# Designing a minibinder against a DUF2690 domain-containing protein

The target is a DUF2690 domain-containing protein from Pseudonocardiaceae.

Target sequence: MGSRGIRIIGLSVAGVLSATLATATSATAEAGAPQGALASCYAQSCEGKWPDATGCAADAFTPRQNTSPEGIIVELRYSPTCRAAWGRIRSGIPGDRVRVHSSDGSNYAREITSGSDTFTQMVNDAGLLAWACVRAAITNTLTCTGSY

Starting binder sequence: QSSLSPEMIQILKRKLRRFLSVMRARKAAGGQQQQQQQEQRRGEELVREPGELNDEEHMRDAQEKLDLLERLA

Folding the sequences together gives this model.
């Protein structure tokens, strides 16, 4: 009975140097500010401006999100430095429209024209509440995030 | 708008099937909601346009569109 020759398949020293390839983070379309750029607006002065052009996107996070019945991900984005918010959608199609709203009545919208993602101009969110909605092109249904 | 590619037709069919599945699940749940879903619904009501379809009308419209797309394939 020869039990020799148990080959450990883990012997293959496959060049797993691919593990050194950091997983490429899916970059959002809103990222554009150079590292270290200062934000060029704050609160009300961000109203109607773009989060990538102002540098507000650099420290943004997603305090609220939802997923539509069609699978569109709608996000409320917020910059603490700017105290401003905007809407972003992912997994959409051309014609899908995101709109950010403020409790003061301000709102901005943008429609996907190509690809699957887009984002809006900002609303002031200092001492206010903001939320984002997506209108799905195929069903004409509305899906919103909570407020932040 | 323009001609629909085969790839776009498949994406639209998938989104309509998902929509119908989600909406049927909501109907089967009988309107029970978590507080987070209620806050999201409140935001939708604030921006609802006049003449918006209700859930049943949306589901019927989505099924009609899906049936149409399946005939194109």
């Amino acid at each position: 009975m020869g039990s020799r020759g148990i080959r450990i398949i883990g012997l293959s020293v496959a060049g797993v140097l691919s593990a050194t390839l950091a997983t490429a983070t899916s970059a959002t379309a809103e990222a554009g500010a150079p590292q270290g750029a200062l934000a060029s607006c704050y609160a009300q002065s961000c109203e109607g401006k773009w989060p990538d052009a102002t540098g507000c996107a650099a420290d943004a996070f997603t305090p609220r999100q939802n997923t539509s019945p069609e699978g569109i991900i709608v996000e409320l984005r917020y910059s603490p430095t700017c105290r401003a918010a905007w809407g972003r959608i992912r997994s959409g199609i051309p014609g899908d429209r995101v709109r950010v709203h403020s409790s003061d009545g301000s709102n901005y919208a943008r429609e996907i024209t190509s690809g699957s993602d887009t984002f809006t101009q900002m609303v002031n969110d200092a001492g206010l509440l903001a939320w984002a909605c997506v209108r799905a092109a195929i069903t004409n249904t509305l899906t919103c995030t909570g407020s932040y | 708008q323009s001609s629909l590619s085969p790839e776009m037709i498949q994406i639209l069919k998938r989104k309509l099937r998902r929509f119908l599945s989600v909406m049927r699940a909501r109907k089967a749940a009988g309107g029970q909601q978590q507080q987070q879903q209620q806050e999201q619904r409140r935001g939708e009501e604030l921006v609802r346009e006049p003449g918006e379809l209700n859930d049943e009308e949306h589901m019927r419209d989505a099924q009609e569109k899906l049936d149409l797309l399946e005939r194109l394939a």

All the structures and effects we discuss come from computer prediction, not from measurement.

## Round 1: F19I+E52Q+H58Y

We begin with F19I+E52Q+H58Y, and predicted binding is far weaker. In the starting binder, F19 on helix 1 lies against the target's P69, E70, T139 and T141. The binder's loop residue E52 forms a salt bridge with target R135, and its H58, on helix 3, hydrogen-bonds to the backbone of target T139. The variant cannot be placed reliably, and we cannot tell which substitution is responsible.

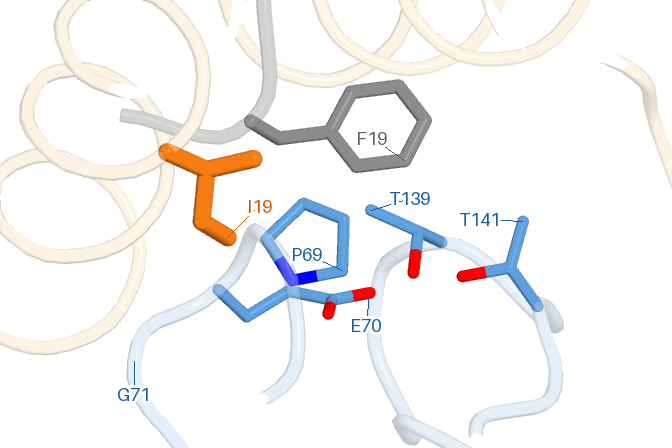
F19I near target P69, E70, T139 and T141, with the old side chain gray, the new one orange and target residues blue. Throughout, dashed lines are the polar contacts of just the one model drawn; only those that persist from model to model count as bonds in the text.

## Round 2: E39R+E44L+K65I

With E39R+E44L+K65I, predicted affinity falls. On binder helix 2, E44 rests along the target strand from L142 to C144 and hydrogen-bonds to the C144 backbone, while E39 only grazes the target. Neither replacement keeps a stable contact. On helix 3, isoleucine cannot reproduce K65's hydrogen bond to the backbone of target I138. Losing these polar anchors may explain the drop.

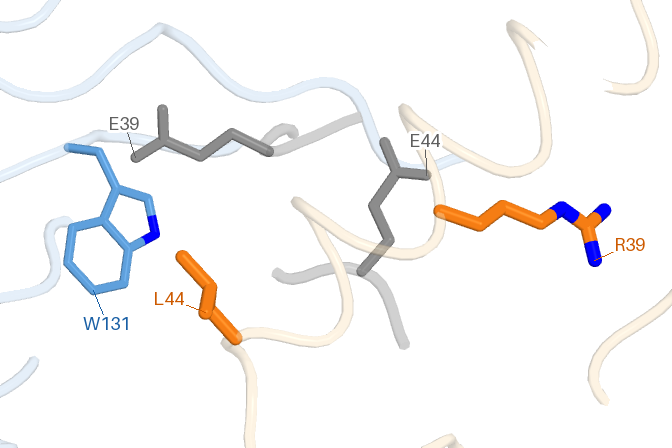
E44L and E39R with target W131, the old binder overlaid on the new pose.

## Round 3: L16G

The predicted effect of L16G is negative. Leucine on binder helix 1 sits against target I138, which glycine hardly reaches. We probably lose a useful hydrophobic contact, and glycine may also loosen the helix.

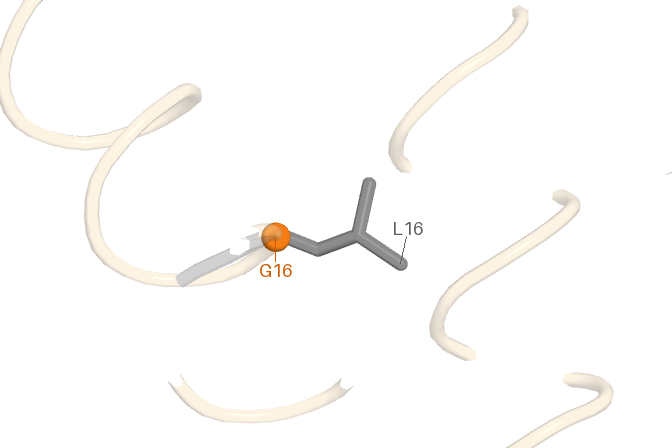
L16G, with the old binder overlaid on the new pose and no target residue close enough to draw.

## Round 4: F19N

F19N makes predicted binding much weaker. A small polar amide replaces the ring that spans the target's P69 and T141 regions, and no trustworthy pose emerges. Since this is a single substitution, it suggests that the interface depends heavily on the binder's phenylalanine.

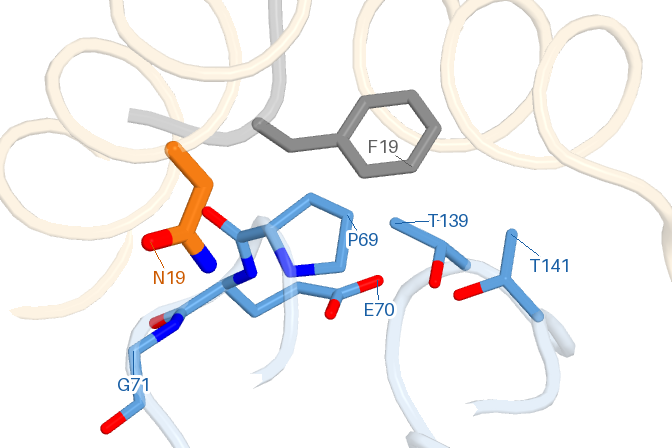
F19N beside target P69, E70, T139 and T141, with the variant overlaid on the earlier pose.

## Round 5: F19V

Predicted affinity falls with F19V. Valine retains contact with target P69 and E70, including the backbone-to-backbone hydrogen bond with P69, but no longer reaches T139 or T141. The binder's H58 also loses its bond to target T139. So a greasy side chain seems to do part of the job, while bridging both patches takes the reach of the ring.

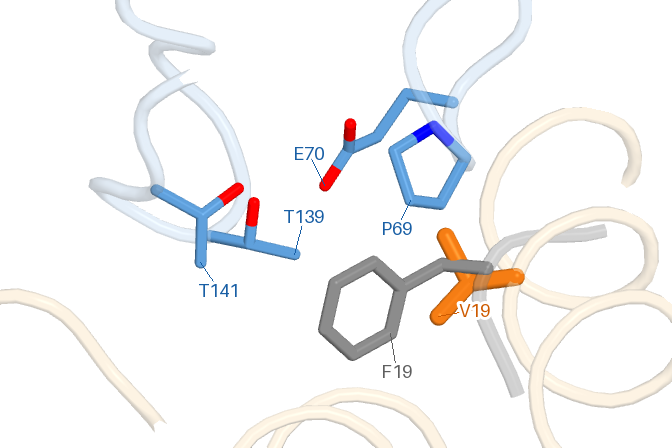
F19V with target P69, E70, T139 and T141.

## Round 6: V22F

For V22F, predicted binding is weaker. Both side chains touch target P69 from helix 1, so the ring finds no new partner. Meanwhile, the binder's M23 loses target P69, and its R18 loses a hydrogen bond to the backbone of target S68. The extra bulk may disturb how the helix sits on this loop.

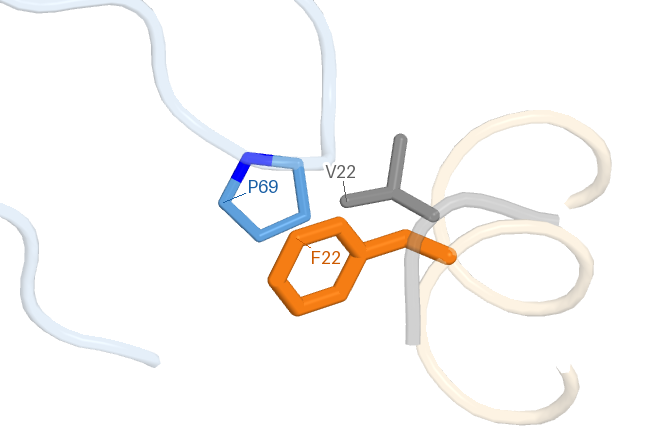
V22F next to target P69.

## Round 7: K15Y+R18G+E49D

K15Y+R18G+E49D has a strongly negative predicted effect. On binder helix 1, K15 donates hydrogen bonds to the backbone of target E70 and S91, and R18 does so to S68 and P69. Long, positively charged side chains suit such exposed carbonyls, whereas the binder's loop residue E49 only brushes target R135. The variant has no dependable pose, perhaps because both basic residues are gone, though none of the substitutions is isolated.

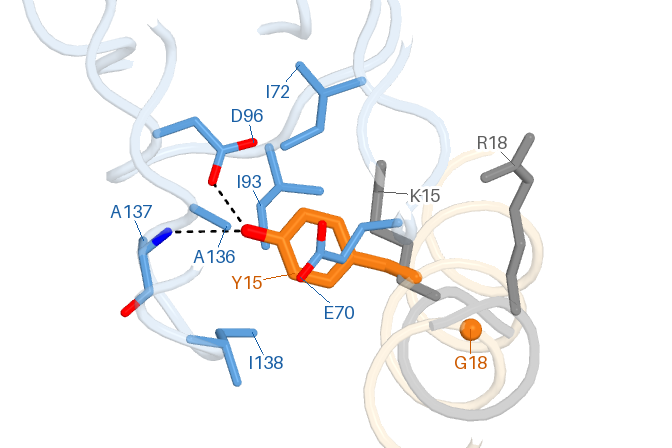
K15Y and R18G with target residues including E70, I93, D96 and I138.

## Round 8: G43M

With G43M, predicted affinity rises. Glycine on binder helix 2 scarcely meets target W131 and C144, while methionine settles against W131 and G146. Nearby, the binder's V47 trades target L142 for W131, and its E39 gains a hydrogen bond to target S147. A flexible nonpolar chain plausibly fills empty space beside the tryptophan. This becomes the running best, and we carry M43 forward.

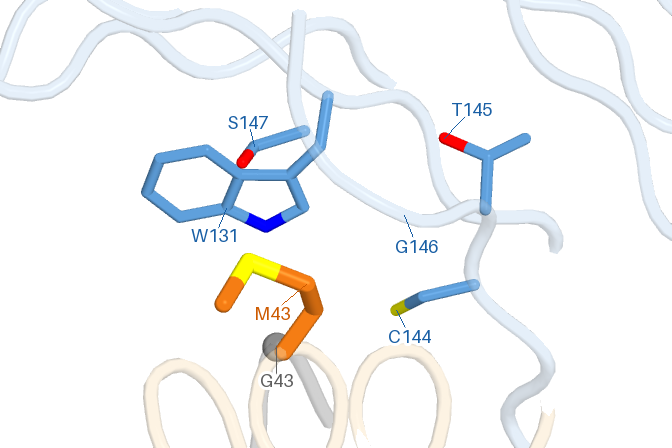
G43M with target W131, C144 and G146.

## Round 9: M43T

M43T leaves predicted binding essentially unchanged. Threonine keeps the contacts with target W131 and G146 and adds a hydrogen bond to the T145 backbone. Its methyl and hydroxyl groups may together make up for its shorter length. The running best keeps methionine.

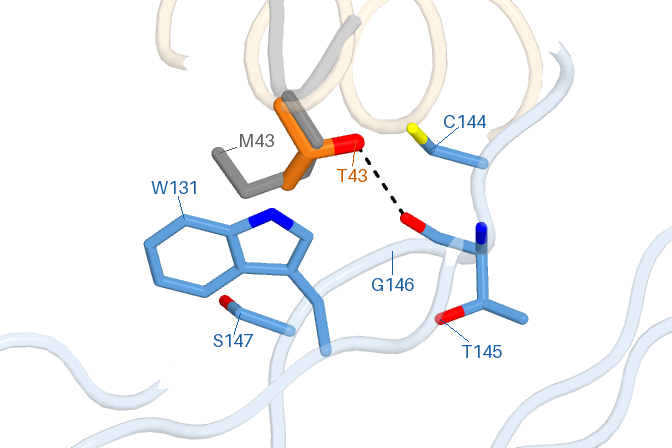
M43T with target W131, T145 and G146.

## Round 10: K15R+E44D+L46I

The predicted effect is negative for K15R+E44D+L46I. Arginine at binder position 15 forms a salt bridge with target D96 and a hydrogen bond to the A137 backbone, but gives up lysine's bonds to E70 and S91. The binder's R18 and F19 lose their hydrogen bonds to the target's P69 loop too. On helix 2, D44 holds target C144 but loses T143, and I46 touches target W131 as leucine did. The new salt bridge apparently cannot offset the combined losses.

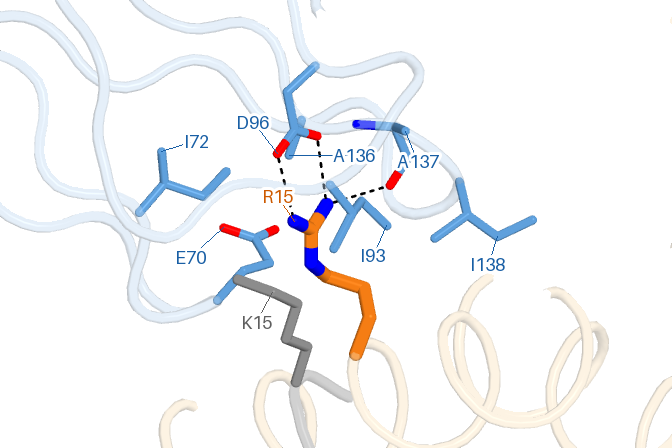
K15R with target E70, I93, D96, A137 and I138.

## Round 11: L12M

Predicted affinity holds about level with L12M. Either residue on binder helix 1 leans on target I138, and the binder's M8 now reaches target I93. The site seems to accept either hydrophobic chain, and the running best retains leucine.

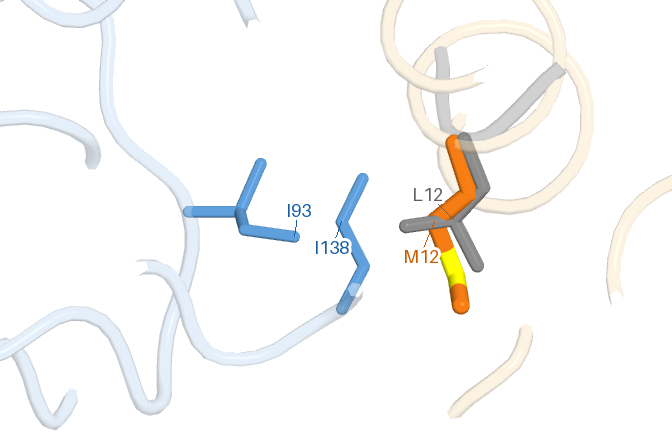
L12M with target I93 and I138.

## Round 12: M43Q

M43Q weakens predicted binding. Glutamine is about as long as methionine and still touches target W131, but loses G146. Unlike threonine, it makes no hydrogen bond to the target, so its polar tip may sit here without compensation.

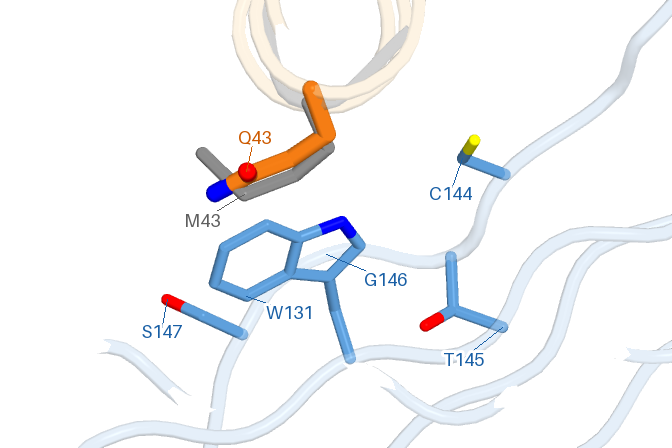
M43Q with target W131, C144 and G146.

## Round 13: K15L+E39R+E52H

Predicted affinity falls sharply with K15L+E39R+E52H. Leucine at binder position 15 keeps target I93 but cannot bond to the backbone of E70 or S91. The binder's R39 loses glutamate's hydrogen bonds to target S147, and its H52 loses the salt bridge to target R135. Polar links vanish at three separate sites, so we cannot assign the damage to one.

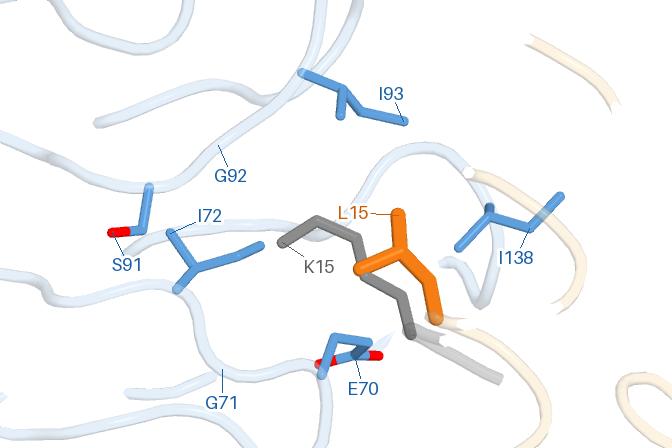
K15L with target E70, S91, I93 and I138.

## Round 14: L12F+K15Y+M43D

L12F+K15Y+M43D gives far weaker predicted binding. The binder's F12 touches target I93 as well as I138, and its Y15 bonds to target D96 and A137 in place of E70 and S91. Aspartate at 43 leaves target W131 and G146, the pose moves, and the binder's R18 loses its backbone partners. Extra contacts around the new rings may count for little once the original anchors slip.

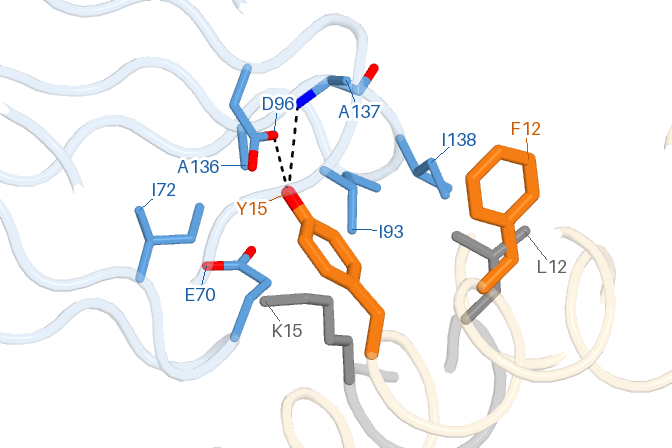
K15Y and L12F with target E70, I93, D96, A137 and I138.

## Round 15: M43F

With M43F, the predicted effect is negative. The ring keeps target W131 and G146 and adds C144 and S147, but the binder's L46 and V47 both come away from W131. A rigid ring may crowd out its neighbors, where methionine and threonine leave them room.

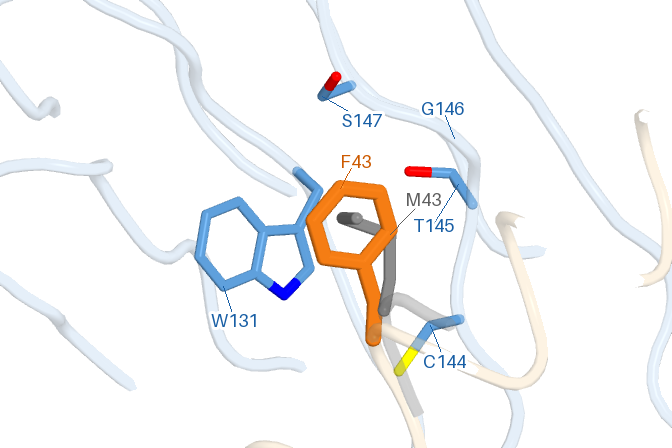
M43F with target W131, C144, G146 and S147.

## Round 16: Q34S+Q40G+H58Y

Predicted binding is stronger with Q34S+Q40G+H58Y. Binder position 34, in a loop, has no lasting target contact before or after. Glycine at 40 gives up a hydrogen bond to target N66, but the binder's Q36 now bonds to N66 and the Q65 backbone, while its E39 lets go of target G146 and S147. On helix 3, Y58 keeps target T141 and bonds to the backbone of N140 instead of T139.

Glycine may let helix 2 reseat, and tyrosine may fit the strand better, but we cannot separate the contributions. Notice that H58Y also appears in round 1, with different companions and the opposite outcome. All three substitutions enter the running best.

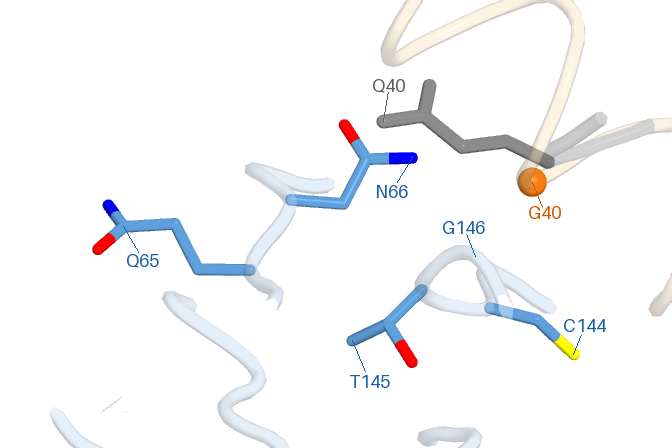
Q40G with target Q65, N66, C144, T145 and G146.

## Round 17: E44D

Predicted affinity drops with E44D. Glutamate lies along target L142 to C144 and bonds to the C144 backbone, whereas aspartate only skims that strand. The binder's Q36 also loses its bond to target N66. The charge is the same, so the likely issue is reach, consistent with the smaller footprint of D44 in round 10.

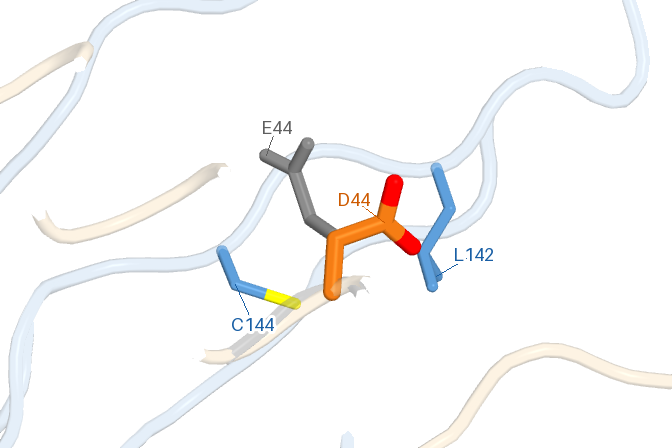
E44D with target L142 and C144, the old binder overlaid on the new pose.

## Round 18: L46A

L46A has a roughly neutral predicted effect. Alanine on helix 2 loses leucine's contact with target W131, and the binder's E49 loses a salt bridge to target R135. The contacts do not explain why this costs so little, though both interactions may be peripheral. The running best keeps leucine.

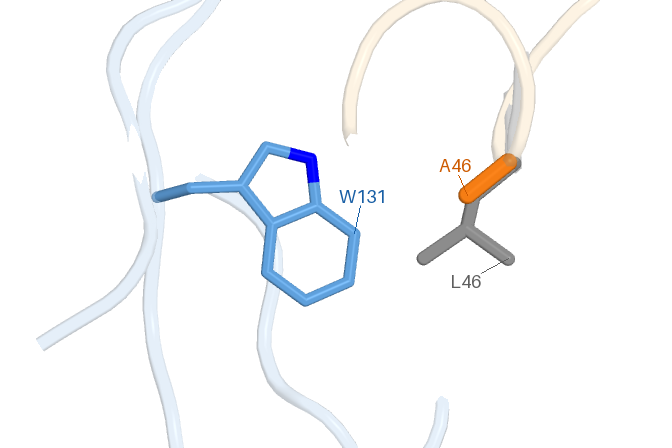
L46A beside target W131.

## What this target wants from a binder

The best design overall comes from round 16 and carries Q34S+Q40G+G43M+H58Y. Its predicted binding is far stronger than that of the starting binder, and its interface is modelled with confidence.

Final binder sequence: QSSLSPEMIQILKRKLRRFLSVMRARKAAGGQQSQQQQEGRRMEELVREPGELNDEEYMRDAQEKLDLLERLA

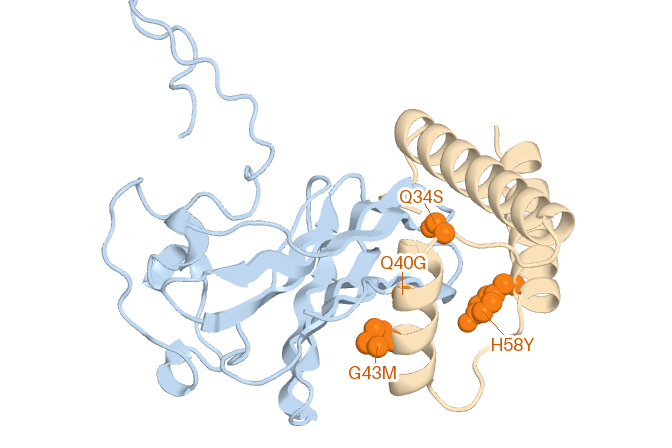
The final complex, with the target pale blue, the binder pale orange and the side chains that differ from the start as orange spheres.

On binder helix 1, the predictions favor phenylalanine at 19, bridging target P69 and T141, and a compact valine at 22. They favor leucine at 16 and leucine or methionine at 12, against target I138. Lysine at 15, bonded to the target's loop backbone, looks worth keeping along with R18, although both are changed only in combinations.

On helix 2, they favor methionine or threonine at 43 beside target W131, and a full-length glutamate at 44 reaching the backbone of target C144. Position 46 tolerates alanine. S34, G40 and Y58 are supported as a set. The final model also pairs binder E52 with target R135 and binder K65 with the backbone of target I138, though neither is tested alone.

The predictions argue against small or polar residues at binder position 19, glycine at 16, a bulky ring at 22 or 43, glutamine at 43 and a shorter acid at 44. Above all, they favor side chains that fit while leaving their neighbors' contacts intact.